# Side-chain swaps in a minibinder against an immunity protein 30 domain

The target was an immunity protein 30 domain-containing protein from Pseudomonadota. Its binding site spanned several helices and loops, mixing acidic residues with aromatic and basic ones.

Target sequence: MAENFSFDRWRDCLHACADFASEEKCDEFLGLLKAAEENMSYEVVVELLRTFSDADDFGIQDRTRNVVEATDRHIFYPALIREIGGIIDRAPQKQWAVTIVGIEFEYGDFDSLMRNVLQSSGEERAGFISFLKSSEFMSEYPKVSKYLIGL

Starting 67-residue minibinder: MSREEIEEFLARLLADFVETAEERVESSKQRLAEQGREMTPEAFERLMRLIARRFAVFFARARRALA

This is the structural model for those sequences.
């Protein structure tokens, strides 16, 4: 029944419950994640990445991370590069950006991610490279320096 | 919410958190296997520390909800 999926309604509902402020919001968010998995697209991944924050979430944002990570990297990596700045801004304490990018460094196709970074717009490219050079990322993943030679 | 409703909610979310963590471990192993690699003890330890940090936050919030 994918024909009943409304991206605009899904997006609005997702962000209305992404503060995890009540039990009802937590339950609704989990349902909206399932709907996202059944109707995955670049735009859905972008909106899911926009939900990462410092909110107390009972581990629900870890489920969100599993969902976006399972997406085709040809969708996921461009979306991540686009949205990394917002993730950094919304989650300075939980450091979701470090977790998400670090998992791709450790377990993902990091050569492909870096190719996407180097092909992206100057602002997005510079921002992503600056993040990889940050003390937050380098302290956890010092071996990333090998990818930063000449950058 | 009644205490019983809070406990039922927390049980559902704890179950989801455990499942999410298990899926993370299995997905990470699978992604390495696709590259012809095995998970090193160091990578596993980093993953477990990540999960432990998230569980500590879960537990603190759950404790407040049950107070």
């Amino acid at each position: 029944m994918a024909e009943n999926f409304s991206f605009d309604r899904w997006r609005d509902c997702l962000h209305a419950c992404a503060d995890f402020a009540s039990e009802e919001k937590c339950d609704e968010f989990l349902g909206l994640l399932k709907a996202a998995e059944e109707n995955m697209s670049y735009e859905v991944v972008v909106e899911l990445l926009r939900t990462f924050s410092d909110a107390d979430d009972f581990g629900i944002q870890d489920r969100t991370r599993n969902v976006v990570e399972a997406t085709d990297r040809h969708i996921f990596y461009p979306a991540l590069i686009r949205e990394i700045g917002g993730i950094i801004d919304r989650a300075p304490q939980k450091q979701w950006a470090v977790t998400i990018v670090g998992i791709e460094f450790e377990y993902g196709d990091f050569d492909s991610l870096m190719r996407n970074v180097l092909q992206s717009s100057g602002e997005e490219r510079a921002g992503f490279i600056s993040f990889l050079k940050s003390s937050e990322f380098m302290s956890e993943y010092p071996k990333v320096s090998k990818y930063l030679i000449g950058l | 919410m009644s205490r019983e409703e809070i406990e039922e909610f927390l049980a559902r979310l704890l179950a989801d958190f455990v499942e999410t963590a298990e899926e993370r471990v299995e997905s990470s192993k699978q992604r390495l296997a696709e590259q012809g690699r095995e998970m090193t003890p160091e990578a596993f330890e980093r993953l477990m520390r990540l999960i432990a940090r998230r569980f500590a936050v879960f537990f603190a919030r759950a404790r407040r909800a049950l107070a």

The binder's two helices reached from target Glu23 and Phe58 at one end of the site, past Asp62 and Arg63, to Glu106 and Tyr107 at the other. All swaps were in the binder, and each mutant was made from and compared with the best design so far, called the parent. Structures and outcomes alike were computed predictions, untested by experiment.

## Phe9His

Phe9His lowered predicted affinity. In the first helix, phenylalanine had rested against target Glu23, Cys26 and Phe58. Histidine met target Asp56 and Phe58 in a shifted pose, and binder Met1 and Leu10 lost their packing. The smaller, more polar ring probably suited this patch less well.

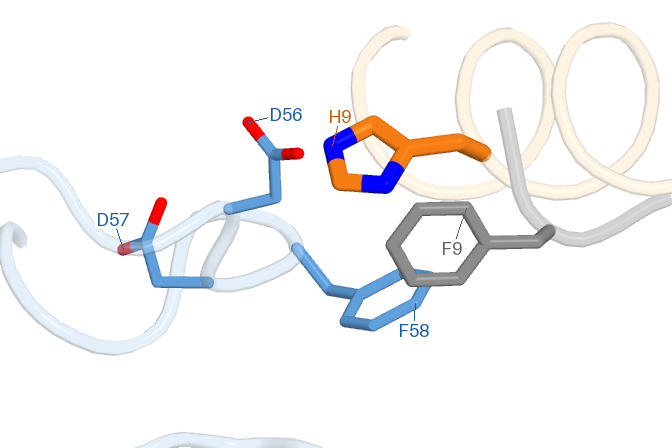
Phe9His near target Asp56 and Phe58, with the old binder laid onto the new pose (old side chain gray, new orange, target residues blue). Dashes in these pictures mark polar contacts in a single prediction; a bond that most other predictions lack is treated as absent in the text.

## Asp16Trp

With Asp16Trp, the modelled interaction became much weaker. This first-helix aspartate had formed a salt bridge with target Arg63, whereas tryptophan lay against target Phe58 and Ile60. Binder Glu23 also lost its bridge to Arg63. The added nonpolar contact apparently could not replace the charge pairing.

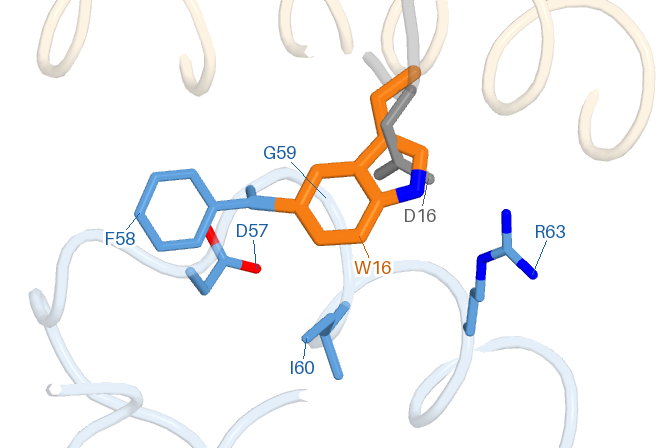
Asp16Trp beside target Phe58, Ile60 and Arg63, with the old binder laid onto the new pose.

## Glu23Leu and Arg31Tyr

Together, Glu23Leu and Arg31Tyr sharply lowered predicted affinity, and the binder could not be placed reliably. In the parent's first helix, Glu23 had paired with target Arg63, while Arg31 had paired with target Glu104 and touched Tyr107. Losing complementary charges may have mattered, but the swaps' effects were not separable.

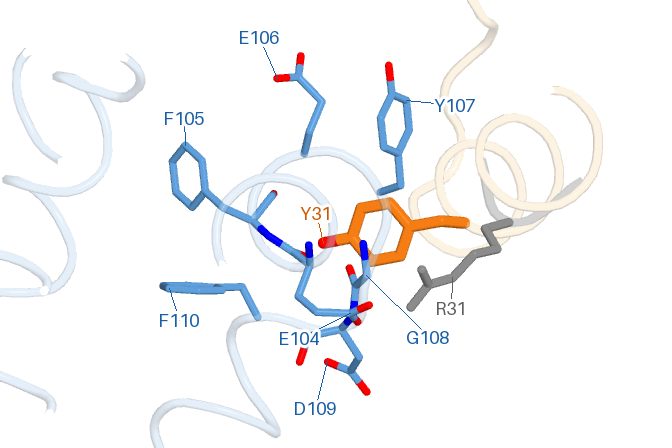
Arg31Tyr, overlaid on the parent's pose, near target Glu104 and Tyr107.

## Arg12Val and Leu47Ile

The mutant carrying Arg12Val and Leu47Ile had far lower predicted affinity and no dependable pose. Binder Arg12 had bridged to target Asp27, and binder Leu47 had only grazed target Tyr107. Both replacements were beta-branched, a shape that helices tolerate poorly, so either could have contributed.

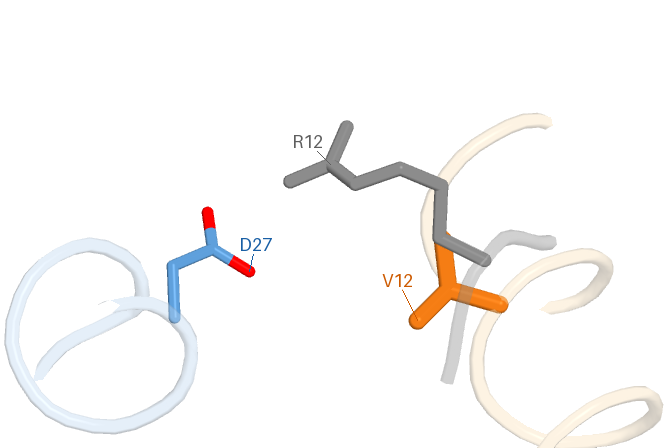
Arg12Val, overlaid on the parent's pose, near target Asp27.

## Glu23Leu and Phe58Leu

Combining Glu23Leu with Phe58Leu greatly weakened the modelled interaction and left the binding mode uncertain. Binder Glu23 had paired with target Arg63, and binder Phe58, in the second helix, had leaned on the target's own Phe58. Glu23Leu was again involved, but without a single-swap mutant its share remained unknown.

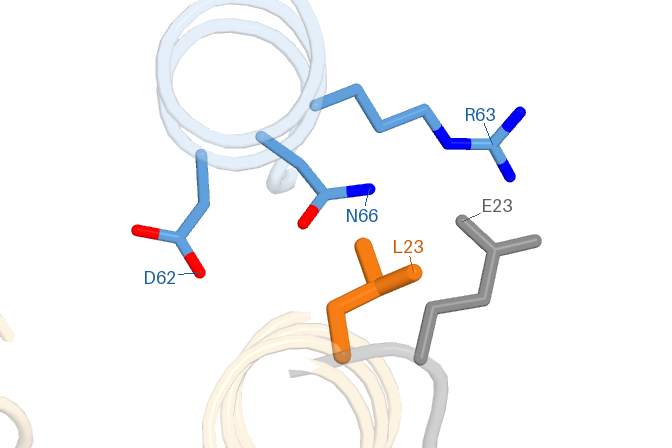
Glu23Leu with target Asp62, Arg63 and Asn66.

## Phe9Ile and Arg54Ala

Predicted affinity was much lower with Phe9Ile and Arg54Ala, and no reliable complex emerged. One swap removed the ring beside target Cys26 and Phe58. The other removed a second-helix arginine that had bridged to target Asp62, touched Trp96 and hydrogen-bonded to Thr99. Either loss might have accounted for the result.

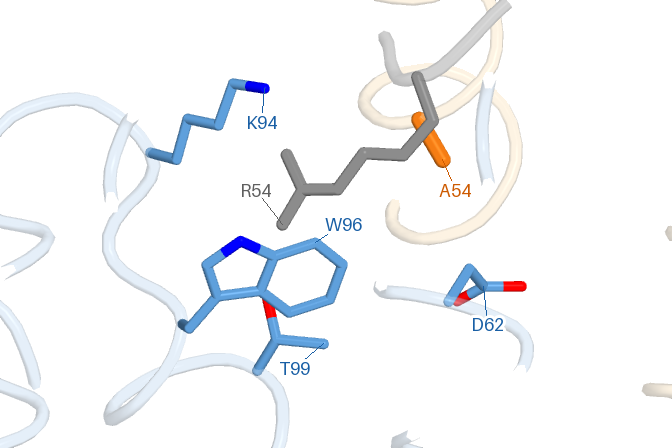
Arg54Ala with target Asp62, Trp96 and Thr99.

## Ala43Leu

Ala43Leu strengthened the modelled interaction, and this mutant became the parent. Like alanine, the second-helix leucine touched target Glu106 and Tyr107 and made a backbone hydrogen bond to the latter. Binder Leu47 now settled against target Tyr107, and binder Leu50 against target Ile103, suggesting that the larger side chain improved the local fit.

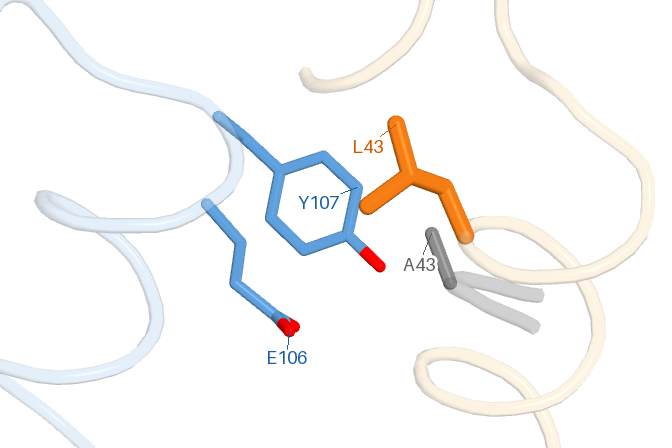
Ala43Leu beside target Glu106 and Tyr107.

## Phe9Tyr

Predicted affinity was lower after Phe9Tyr. Tyrosine stayed against target Glu23 but lost phenylalanine's contacts with Cys26 and Phe58. As with histidine, a more polar ring seemed a poorer match for this partly nonpolar surface.

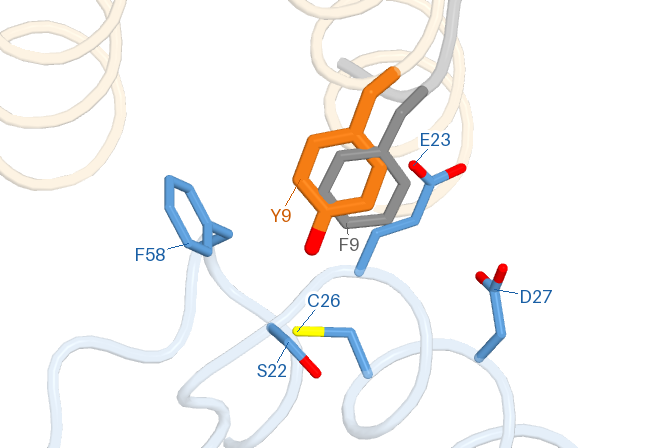
Phe9Tyr with target Glu23, Cys26 and Phe58.

## Arg46Glu

Arg46Glu made the modelled interaction far weaker, with no trustworthy placement of the binder. From the second helix, arginine had formed a salt bridge with target Glu106 and a hydrogen bond to the backbone of target Glu140. Glutamate was probably repelled by these acidic neighbors.

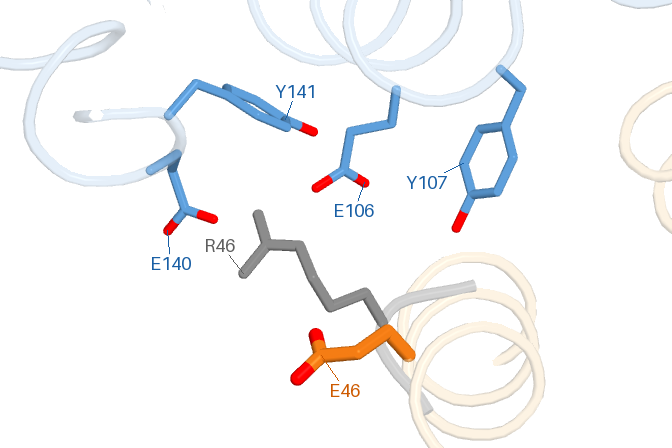
Arg46Glu, overlaid on the parent's pose, near target Glu106 and Glu140.

## Arg37Val and Ala62Ile

Arg37Val with Ala62Ile gave much lower predicted affinity and an unresolved pose. Arg37, in the binder's connecting loop, had hydrogen-bonded to the backbone of target Glu106, which a valine side chain could not do. Binder Ala62 had just brushed target Phe58, where isoleucine may have caused crowding. Neither explanation was tested separately.

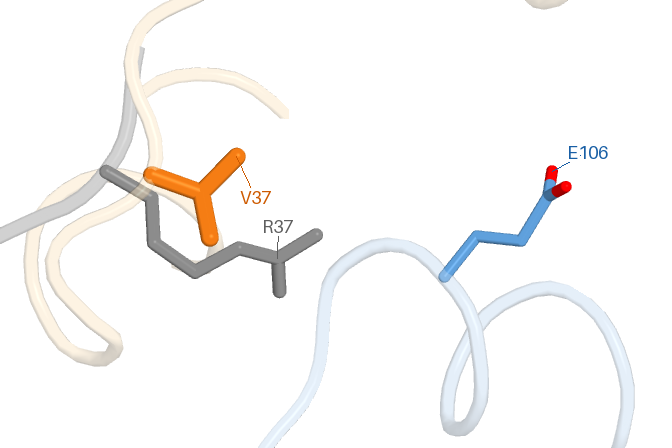
Arg37Val, overlaid on the parent's pose, near target Glu106.

## Met1Arg

Predicted affinity was higher with Met1Arg, which was carried forward. At the binder's amino terminus, methionine had simply lain against target Glu23. Arginine kept that contact and added a salt bridge to the same residue, the likely source of the gain.

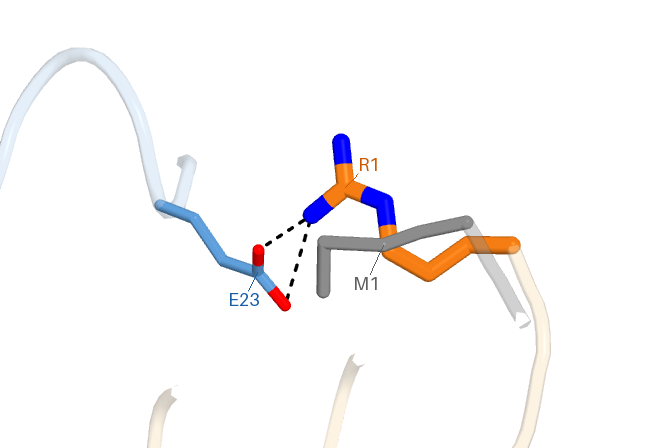
Met1Arg beside target Glu23.

## Arg61Gln

The modelled interaction grew stronger with Arg61Gln, giving a new parent. Late in the second helix, glutamine kept arginine's packing against target Asp56 and Phe58 but traded the Asp56 salt bridge for hydrogen bonds to target Asp57 and the Phe58 backbone. The neutral amide apparently fitted this loop better, even though binder Phe9 lost touch with target Phe58.

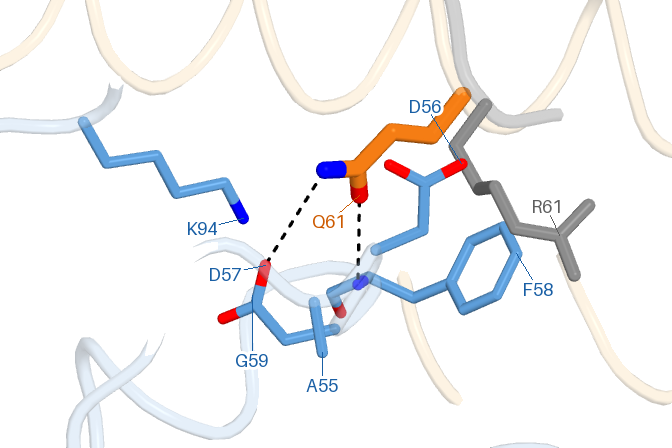
Arg61Gln with target Asp56, Asp57 and Phe58.

## Gln35Tyr

Gln35Tyr left predicted affinity about the same and was not retained. At the end of the first helix, glutamine had hydrogen-bonded to the backbone of target Tyr107 and Gly108. Tyrosine instead rested on target Gly108 and Asp109, perhaps an even exchange of polar bonding for packing.

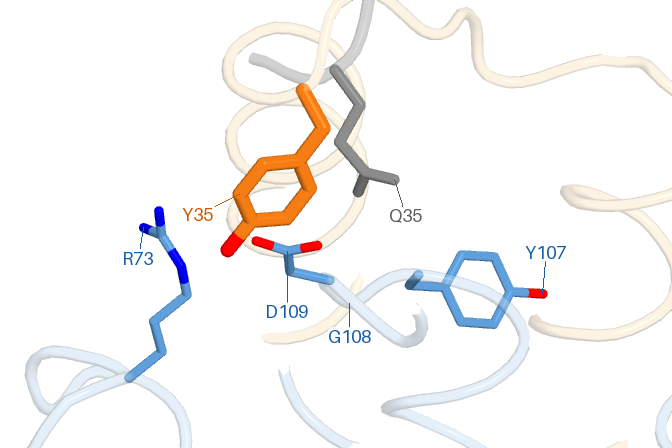
Gln35Tyr with target Tyr107, Gly108 and Asp109.

## Arg46Met

After Arg46Met, the modelled interaction was essentially unchanged, and the parent was kept. Methionine still touched target Glu106, without the salt bridge or the hydrogen bond to target Glu140. The positive charge therefore seemed dispensable, suggesting that Arg46Glu had suffered mainly from introducing a negative one.

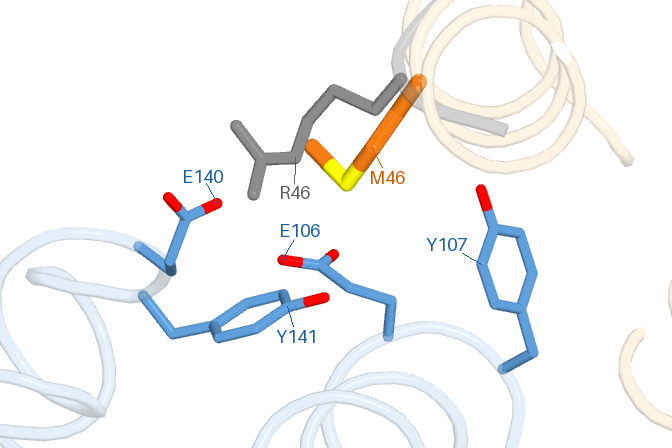
Arg46Met with target Glu106 and Glu140.

## Leu13Arg and Arg24Leu

The first-helix swaps Leu13Arg and Arg24Leu gave higher predicted affinity, and both entered the parent. Arg13 retained leucine's contacts with target Phe58 and Ile60. Leu24 stayed against target Ile103, giving up arginine's bonds to target Asn66 and Glu69 but also removing a positive charge near target Arg65. Elsewhere, binder Phe9 regained target Phe58, while binder Arg12 and Glu23 lost their salt bridges. Relief of repulsion may have helped, although neither swap could be credited alone.

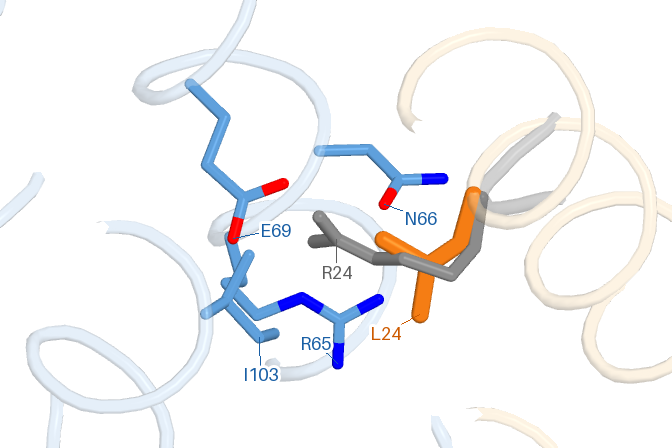
Arg24Leu with target Arg65, Asn66, Glu69 and Ile103.

## Leu47Glu and Arg64Pro

Leu47Glu plus Arg64Pro produced a far weaker modelled interaction. Glu47 still touched and hydrogen-bonded to target Tyr107, but put a charge where leucine had offered a nonpolar surface. Pro64 lost the salt bridge to target Asp56 and may have distorted the end of the second helix. The cost could have come from either swap or both.

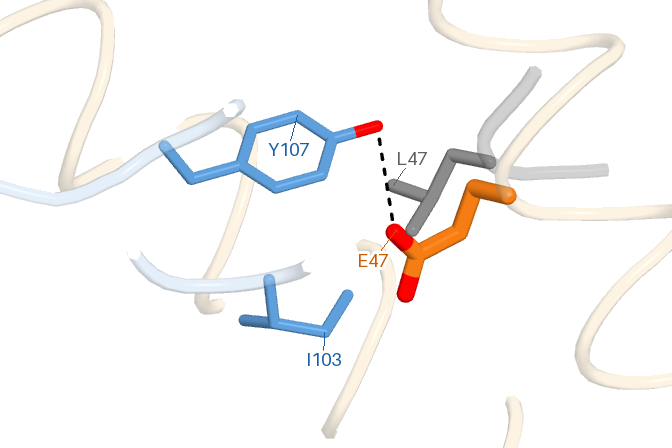
Leu47Glu with target Ile103 and Tyr107.

## Arg64Lys

Predicted affinity held roughly steady with Arg64Lys, so the parent stood. Lysine preserved the salt bridge to target Asp56, suggesting that either basic side chain could serve. A new bridge from binder Arg1 to target Glu24 brought no evident benefit.

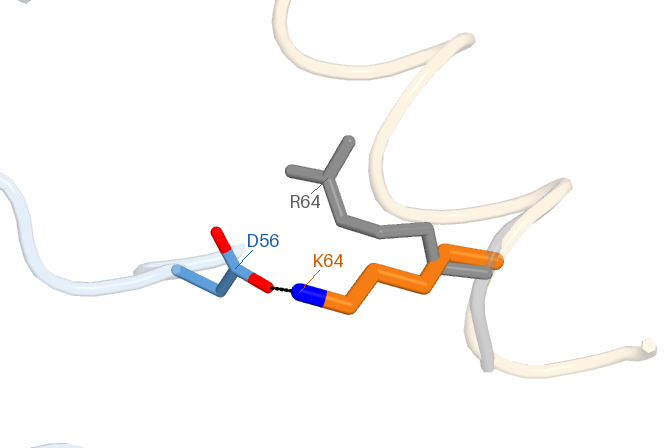
Arg64Lys beside target Asp56.

## Leu50Phe

Leu50Phe made little difference to the modelled interaction and was not adopted. Midway along the second helix, phenylalanine kept leucine's contacts with target Thr99 and Ile103 and also reached Arg65. Binder Leu24 lost its contact with target Ile103, possibly offsetting the added packing.

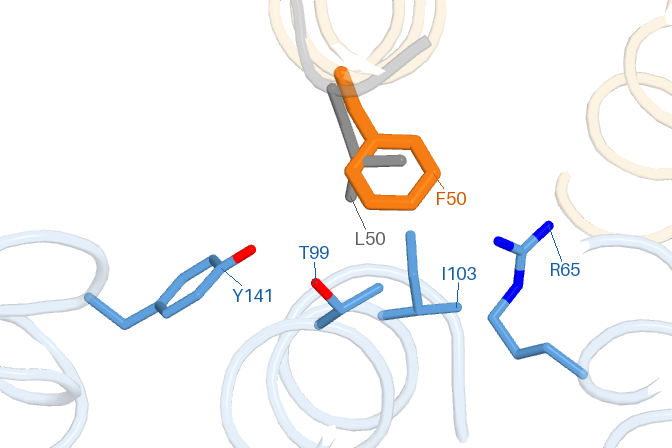
Leu50Phe with target Arg65, Thr99 and Ile103.

## Met1Arg, Leu13Arg, Arg24Leu, Ala43Leu and Arg61Gln combined

The best design of the series carried these five swaps, and its predicted affinity was far higher than that of the starting binder.

Final sequence: RSREEIEEFLARRLADFVETAEELVESSKQRLAEQGREMTPELFERLMRLIARRFAVFFAQARRALA

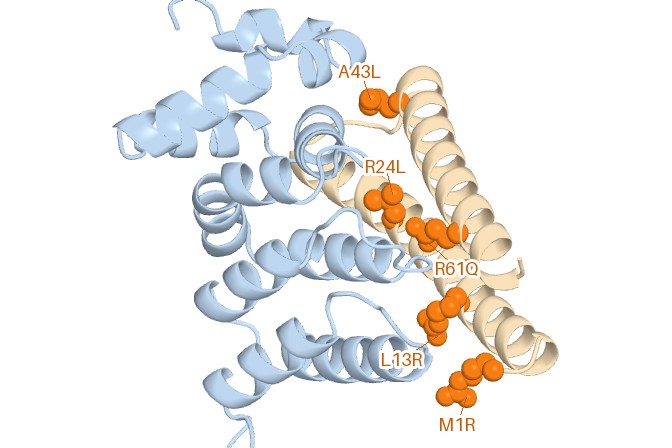
The final complex, with the target pale blue, the binder pale orange and side chains that differ from the start as orange spheres.

Around target Glu23 and Phe58, the predictions favored arginine at binder position 1, phenylalanine at 9 and a hydrogen-bonding glutamine at 61, with either arginine or lysine at 64 facing target Asp56. In the middle, they favored aspartate at 16 opposite target Arg63, and binder Arg13 and Leu24 as a pair. Binder Arg54 remained paired with target Asp62, though its contribution was never isolated. Near target Tyr107, they favored leucine over alanine at 43, while accepting glutamine or tyrosine at 35, arginine or methionine at 46, and leucine or phenylalanine at 50.

The predictions disfavored polar rings at binder position 9, tryptophan at 16 and a negative charge at 46. They also argued, less specifically, against paired swaps that removed a charged contact while shrinking an aromatic side chain or placing a beta-branched residue or proline in a helix.